# Shaping a helical minibinder for an actinomycete protein

The target, a putative RNA-binding Zn ribbon-like protein from Actinomycetes: MFDQQTALGFANTRLNRPSGVVEKLGDPAIASLWLEQSAGYRQPRGLKRAEFERLLEVRDGAQRLLRSRLAGQSPGADDVRLLNEASAAAPVAAQLDATWNESLRFSRSGSAEPQSLDELLAALATATISLAADASVDLAECGADDCVVIFERTDPRRRWHNDRCGNRMRAARSYARHKADAAQT

The starting binder, 67 residues long: MLTIEELLTRINKAENKEELEALKEQAKEQLRVVLKEKGGEAYDDQLEQYAMISNHRYKEIEAKEAQ

Folding the sequences together gives this model.
């Protein structure tokens, strides 16, 4: 199934920045490509309008849930219901083979990989629930100006979600320091 | 076909909402190409720049028209 980074990537597909909203899943065609690249989910016929709207609904609930966790607040009842229902729509069970290998498989299809949007959303919802419920994960919001990306802080000194944001902030701070120093001869 | 980088430069200089919207439509097509050909990391970078530049320019045009 999906890891924590996939759950974070999914929730971060809509960024409500002070400067304006960034929507990474802009239309069904873009969303289909994003799912292929980020979740390995390929649907040859693409996403129908209703499927796309359901994807966005679950994504919005996932982000709200993780933002409540980030704020130290109880999760919203509607968001909990949404994610629990999405997860339950395609249940997963552990399976064992004759060589002692475990695999997680969707109970109804028997597949290890999502074969439908319902299976995909169940996997994303399950990963989101697992992330949100894991108190050992240090969730943080990126400290760079105008960035609102939610990320896992694995180093307590890390303030930014990626090197690009860090480089941008270091450059801005270096310029401000140089300007202040030049003003005092 | 203009690259996403060339389109972002033109968006930053758009004179009115009509021109801005036409350039945004072209940029969206090029963002789809970036996602398909270069993957999700490149797409995220370009989309974030696109959103910042287009939102900023829209507000500048809107302020100018309010005079």
């Amino acid at each position: 199934m999906f890891d924590q980074q996939t759950a974070l990537g999914f929730a971060n597909t809509r960024l409500n920045r002070p400067s304006g909203v960034v929507e990474k899943l802009g239309d069904p065609a873009i969303a289909s490509l994003w799912l292929e690249q980020s979740a390995g989910y390929r649907q040859p016929r693409g996403l129908k309008r209703a499927e796309f709207e359901r994807l966005l609904e679950v994504r919005d609930g996932a982000q709200r849930l993780l933002r409540s966790r980030l704020a130290g607040q109880s999760p919203g009842a509607d968001d909990v219901r949404l994610l629990n229902e999405a997860s339950a729509a395609a249940p997963v069970a552990a399976q064992l083979d004759a060589t002692w290998n475990e695999s997680l498989r969707f109970s109804r299809s028997g597949s290890a990989e999502p074969q439908s949007l319902d299976e995909l959303l169940a996997a994303l919802a399950t990963a989101t629930i697992s992330l949100a419920a894991d108190a050992s994960v240090d969730l943080a919001e990126c400290g760079a100006d105008d960035c609102v990306v939610i990320f896992e802080r694995t180093d307590p000194r890390r303030r930014w979600h990626n090197d690009r944001c860090g480089n941008r902030m270091r450059a801005a701070r270096s310029y401000a320091r140089h300007k202040a120093d030049a003003a005092q001869t | 076909m203009l690259t996403i980088e060339e389109l972002l430069t033109r968006i930053n200089k758009a004179e009115n909402k009509e021109e801005l919207e036409a350039l945004k439509e072209q940029a969206k097509e090029q963002l789809r190409v970036v996602l398909k050909e270069k993957g999700g990391e490149a797409y995220d970078d370009q989309l974030e720049q696109y959103a910042m530049i287009s939102n900023h320019r829209y507000k500048e045009i809107e302020a100018k028209e309010a005079q």

The site on the target combines a loop, running from Arg17 through Val22 to Lys24, with nearby Asp27 and a helix bearing Ile30, Leu33 and Gln37. The binder's second helix lies against the target helix, and its third follows the loop. Every structure and binding effect described here is computed, not measured.

## The margins of the interface

Binder Lys36, on helix 2, only grazes target Gln37. Can we order K36E without worrying about losing binding?

Prediction: Yes, binding should hold steady. The glutamate finds no lasting partner, and the binder shifts. Its Arg32 pairs with the target's Glu36 and its Tyr43 meets target Gln37, while its Leu35 leaves target Leu33. These changes may cancel out. The starting design remains the running best.

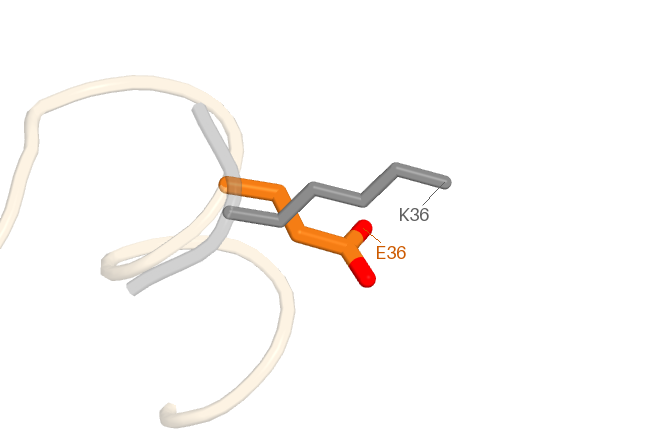
K36E, with the old side chain in gray overlaid on the new in orange; target residues, otherwise blue, are too distant to draw. The close-ups each come from a single predicted structure, whose polar contacts are dashed; the description keeps to bonds found in a majority of the models.

Binder Lys59, on helix 3, brushes target Ser19. Does the K59V design bind less or more avidly than the running best?

Prediction: About equally avidly. Valine makes no steady contact. In a shifted pose, binder Tyr43 reaches target Trp34 and Gln37, and binder Leu47 meets target Ile30, with no evident net benefit. The mutation is set aside.

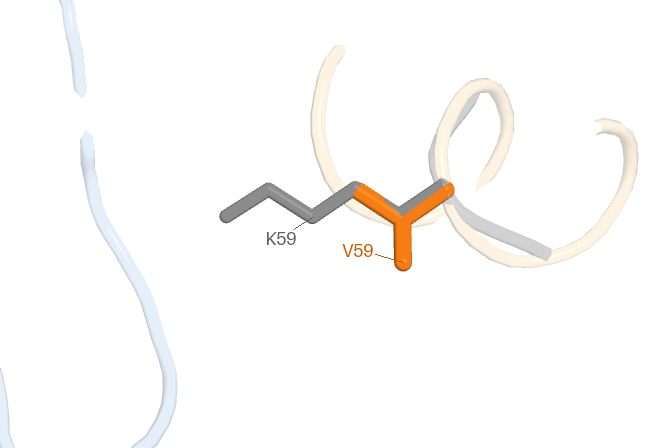
K59V, with the old binder overlaid on the new pose and no target residue near enough to draw.

## Across the two binding helices

Binder Ala51 rests on target Val22, while binder Gln49 and Lys59 skim target Arg164 and Ser19, respectively. What's the binding verdict on Q49M, A51D and K59D together?

Prediction: Unfavorable, with weaker binding. No reliable pose emerges. A charge beside nonpolar Val22 could be costly, but the three effects cannot be separated.

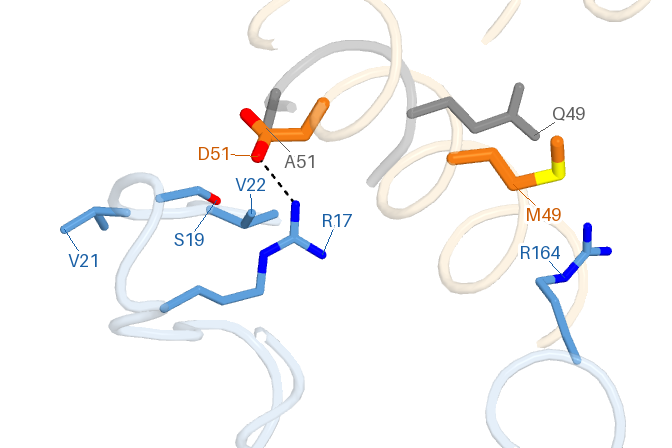
A51D and Q49M, with target Arg17, Ser19, Val21, Val22 and Arg164.

Binder Arg32 forms a salt bridge with target Asp27 and leans on Ile30. Binder Tyr43 and Asp44 both hold target Lys24, by a hydrogen bond to its backbone and a salt bridge, respectively. Is R32V with Y43W and D44P a gain-of-affinity combination?

Prediction: No, it reduces affinity. The binder's placement becomes uncertain. These mutations remove the groups behind three polar links, and proline may distort helix 3, so several causes are plausible.

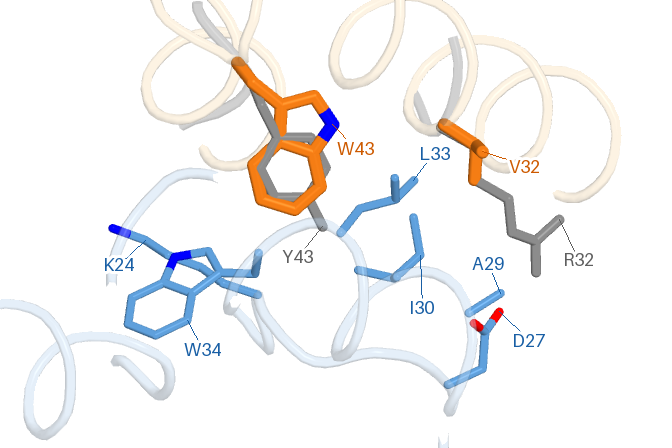
Y43W and R32V on the earlier pose, with target Lys24, Asp27, Ile30 and Trp34.

Assume D44R alone is introduced, replacing the binder aspartate paired with target Lys24. Is binding expected to drop?

Prediction: Yes, it drops. The model cannot settle on a pose, probably because attraction to the lysine becomes repulsion. The starting design is still the running best.

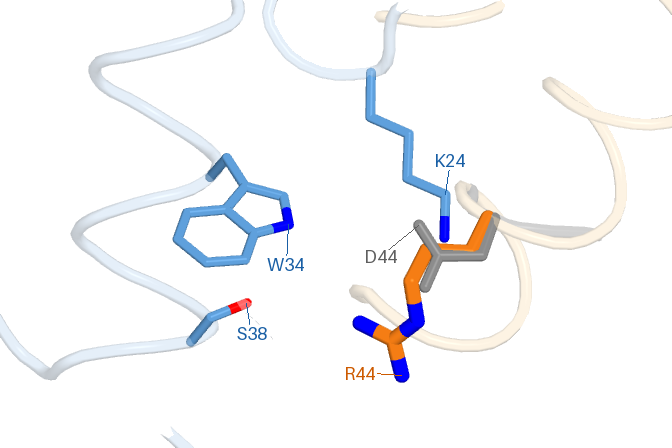
D44R on the earlier pose, with target Lys24, Trp34 and Ser38.

## Along helix 3

Binder Gly40, at the start of helix 3, has no steady target contact. Suppose someone swaps in G40P. Would that be an upgrade for binding?

Prediction: Yes, an upgrade. Proline sits against target Gln37. Its rigid ring is well tolerated at the beginning of a helix, so it may also steady the backbone. This design becomes the running best.

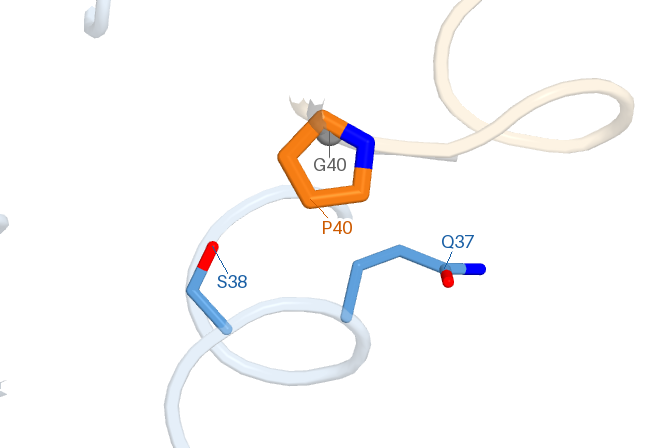
G40P, with target Gln37 and Ser38.

Binder Ala51 offers target Val22 just a methyl group. Can we order A51L without fear of losing binding?

Prediction: Yes, binding should stay level. Leucine touches the same valine and the pose shifts, suggesting that the extra bulk is accommodated without adding much. Alanine stays.

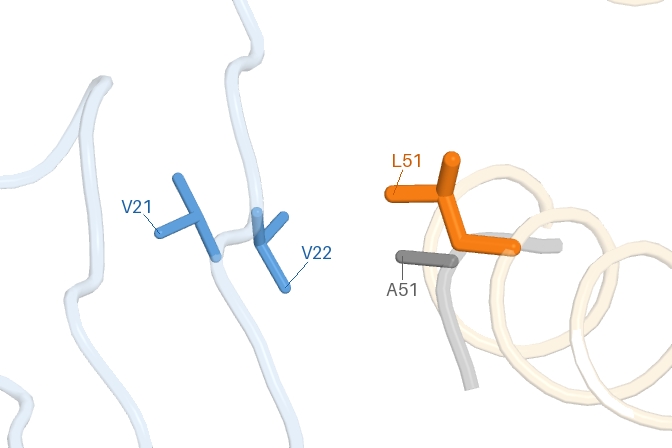
A51L, with target Val21 and Val22.

Binder Leu47 nestles against target Val22 and Lys24. Does the L47D design bind less or more avidly than the running best?

Prediction: Far less avidly. There is no dependable pose. Aspartate likely loses the nonpolar packing and puts a charge where it is poorly hydrated, a cost that the nearby lysine apparently cannot repay.

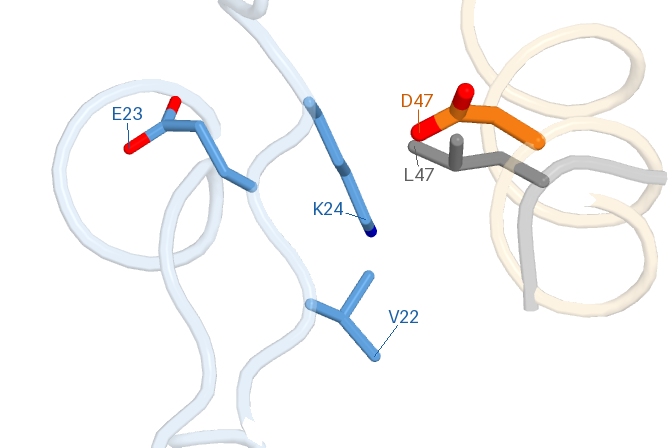
L47D, with target Val22, Glu23 and Lys24.

## The salt bridges

Return to binder Asp44 and its ionic partner, target Lys24. What's the binding verdict on D44Q?

Prediction: Unfavorable, as binding weakens. Glutamine still lies against the lysine and hydrogen-bonds to it. Taken with D44R, this suggests that the negative charge itself matters.

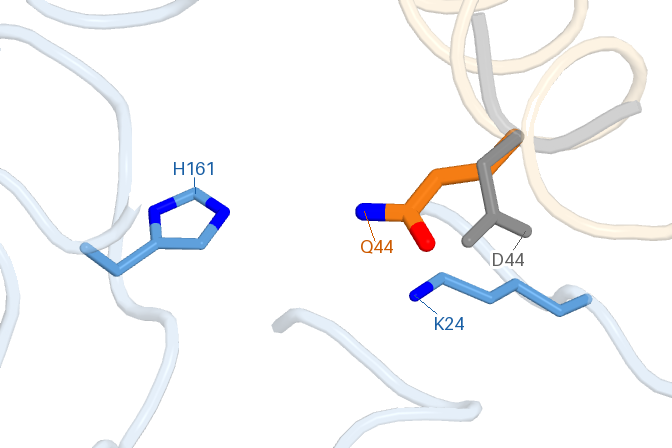
D44Q, with target Lys24 and His161.

Binder Arg32 pairs with target Asp27 and covers Ile30. Is R32D a gain-of-affinity mutation?

Prediction: No, it reduces affinity sharply. The binder cannot be placed with confidence. The short aspartate probably repels target Asp27 and leaves Ile30 less covered.

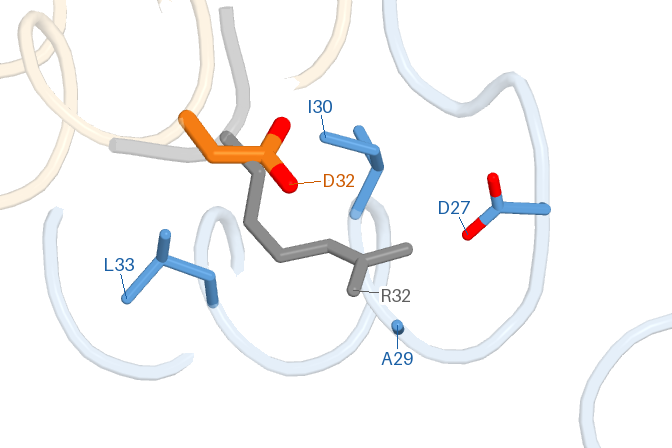
R32D, with target Asp27, Ala29, Ile30 and Leu33.

Binder Gly39, in a loop, lightly touches target Gln37, while binder Asp44 and Glu48 pair with target Lys24 and Arg17. Assume G39S, D44K and E48W are introduced. Is binding expected to drop?

Prediction: Yes, steeply. No convincing pose remains. Removing both acids is a likely cause, though each mutation's share is unknown. The G40P design remains the running best.

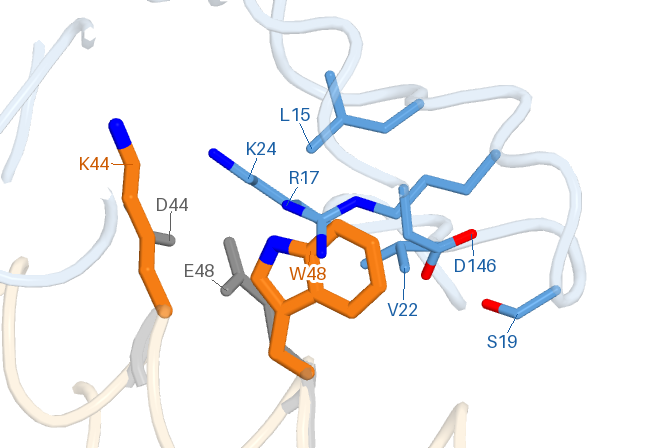
E48W and D44K on the earlier pose, with target Arg17, Val22 and Lys24.

## Facing the target helix

Binder Arg32 contacts target Asp27 and Ile30, and binder Leu35 lies on target Leu33, Trp34 and Gln37. Binder Tyr58 has no lasting target partner. Suppose someone swaps in R32Y, L35F and Y58K. Would that be an upgrade?

Prediction: Yes, binding improves. Binder Tyr32 spreads over target Ala29, Ile30 and Leu33, while binder Phe35 keeps the leucine's partners and Lys58 stays unengaged. Binder Lys36 and Ala51 lose touch with target Leu33 and Val22. Aromatic packing may outweigh these losses and the missing salt bridge, although no single mutation can take the credit. All three enter the running best.

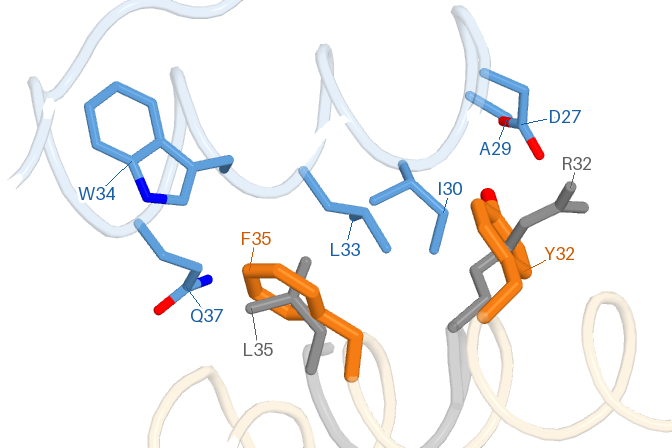
L35F and R32Y, with target Ala29, Ile30, Leu33, Trp34 and Gln37.

Binder Tyr32 now covers target Ala29, Ile30 and Leu33. Can we order Y32K without worrying about losing binding?

Prediction: No, binding likely drops. Lysine restores the salt bridge to target Asp27 and keeps Ile30, but gives up Ala29 and Leu33, the latter now touched by binder Lys36. Broad coverage by a ring seems worth more here than the charge pair.

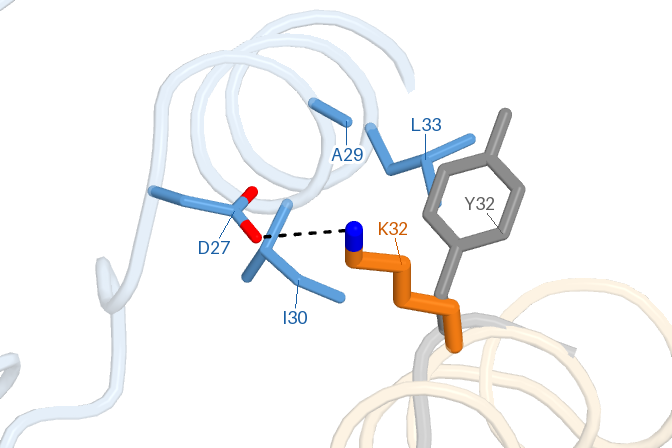
Y32K, with target Asp27, Ala29, Ile30 and Leu33.

Binder Tyr32 lies on that same patch, its neighbor Leu31 has no steady target contact, and binder Tyr43 touches target Ile30 and Lys24, hydrogen-bonding to the latter's backbone. Does a design with L31G, Y32F and Y43N bind less or more avidly than the running best?

Prediction: Much less avidly. Its pose is unresolved. Glycine may loosen helix 2, and asparagine may be too short to replace Tyr43. Phenylalanine's own effect cannot be read from this design, which is set aside.

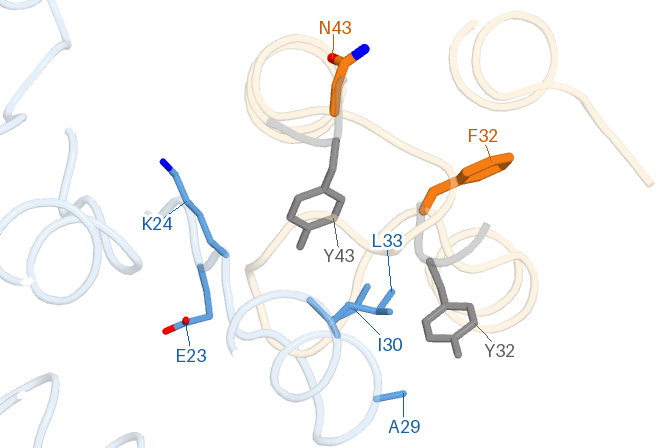
Y43N and Y32F on the earlier pose, with target Lys24, Ala29, Ile30 and Leu33.

## The turn of the target loop

Binder Asn55, on helix 3, makes only glancing contact with target Ser19, Gly20 and Val21. What's the binding verdict on N55T?

Prediction: Favorable, with much stronger binding. Threonine settles against target Ser19 and Gly20, and binder Ala51 regains target Val22. The compact, branched side chain may let the helix fit the loop more closely, though these modest contacts do not fully explain so large a gain. The mutation is kept.

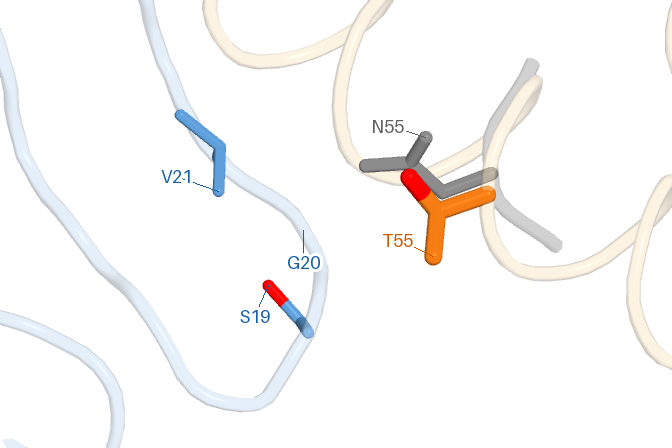
N55T, with target Ser19, Gly20 and Val21.

## The whole interface

The best design overall carries R32Y, L35F, G40P, N55T and Y58K. It has a confidently modelled interface and is predicted to bind far better than the start.

Its sequence: MLTIEELLTRINKAENKEELEALKEQAKEQLYVVFKEKGPEAYDDQLEQYAMISTHRKKEIEAKEAQ

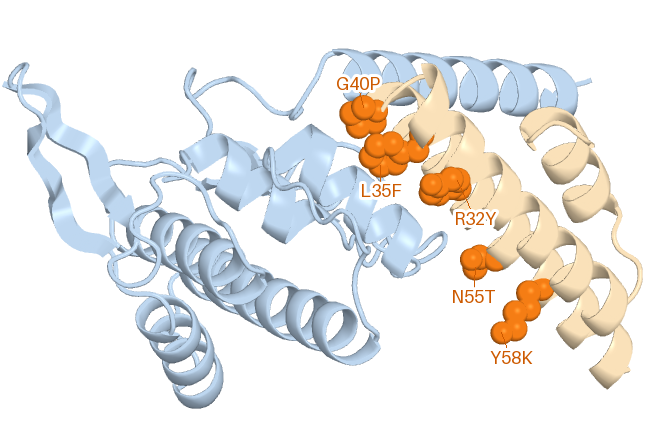
The final complex, with the target pale blue, the binder pale orange and the mutated side chains as orange spheres.

Against the target helix, the predictions favor broad nonpolar coverage from binder Tyr32 and Phe35, though Phe35 is never tested alone. They also favor proline at binder position 40, where helix 3 begins.

Along the target loop, they favor a binder with nonpolar Leu47, alanine or leucine at 51, and compact threonine at 55. Binder Tyr43 seems worth keeping for its hydrogen bond to the target backbone. Acids suit the target's positive charges: binder Asp44 pairs with target Lys24, Glu48 with Arg17, and Asp45 with Arg164, although only the first pair is probed in isolation.

The predictions argue against aspartate at binder positions 32 and 47, and against neutralizing or reversing the charge at 44.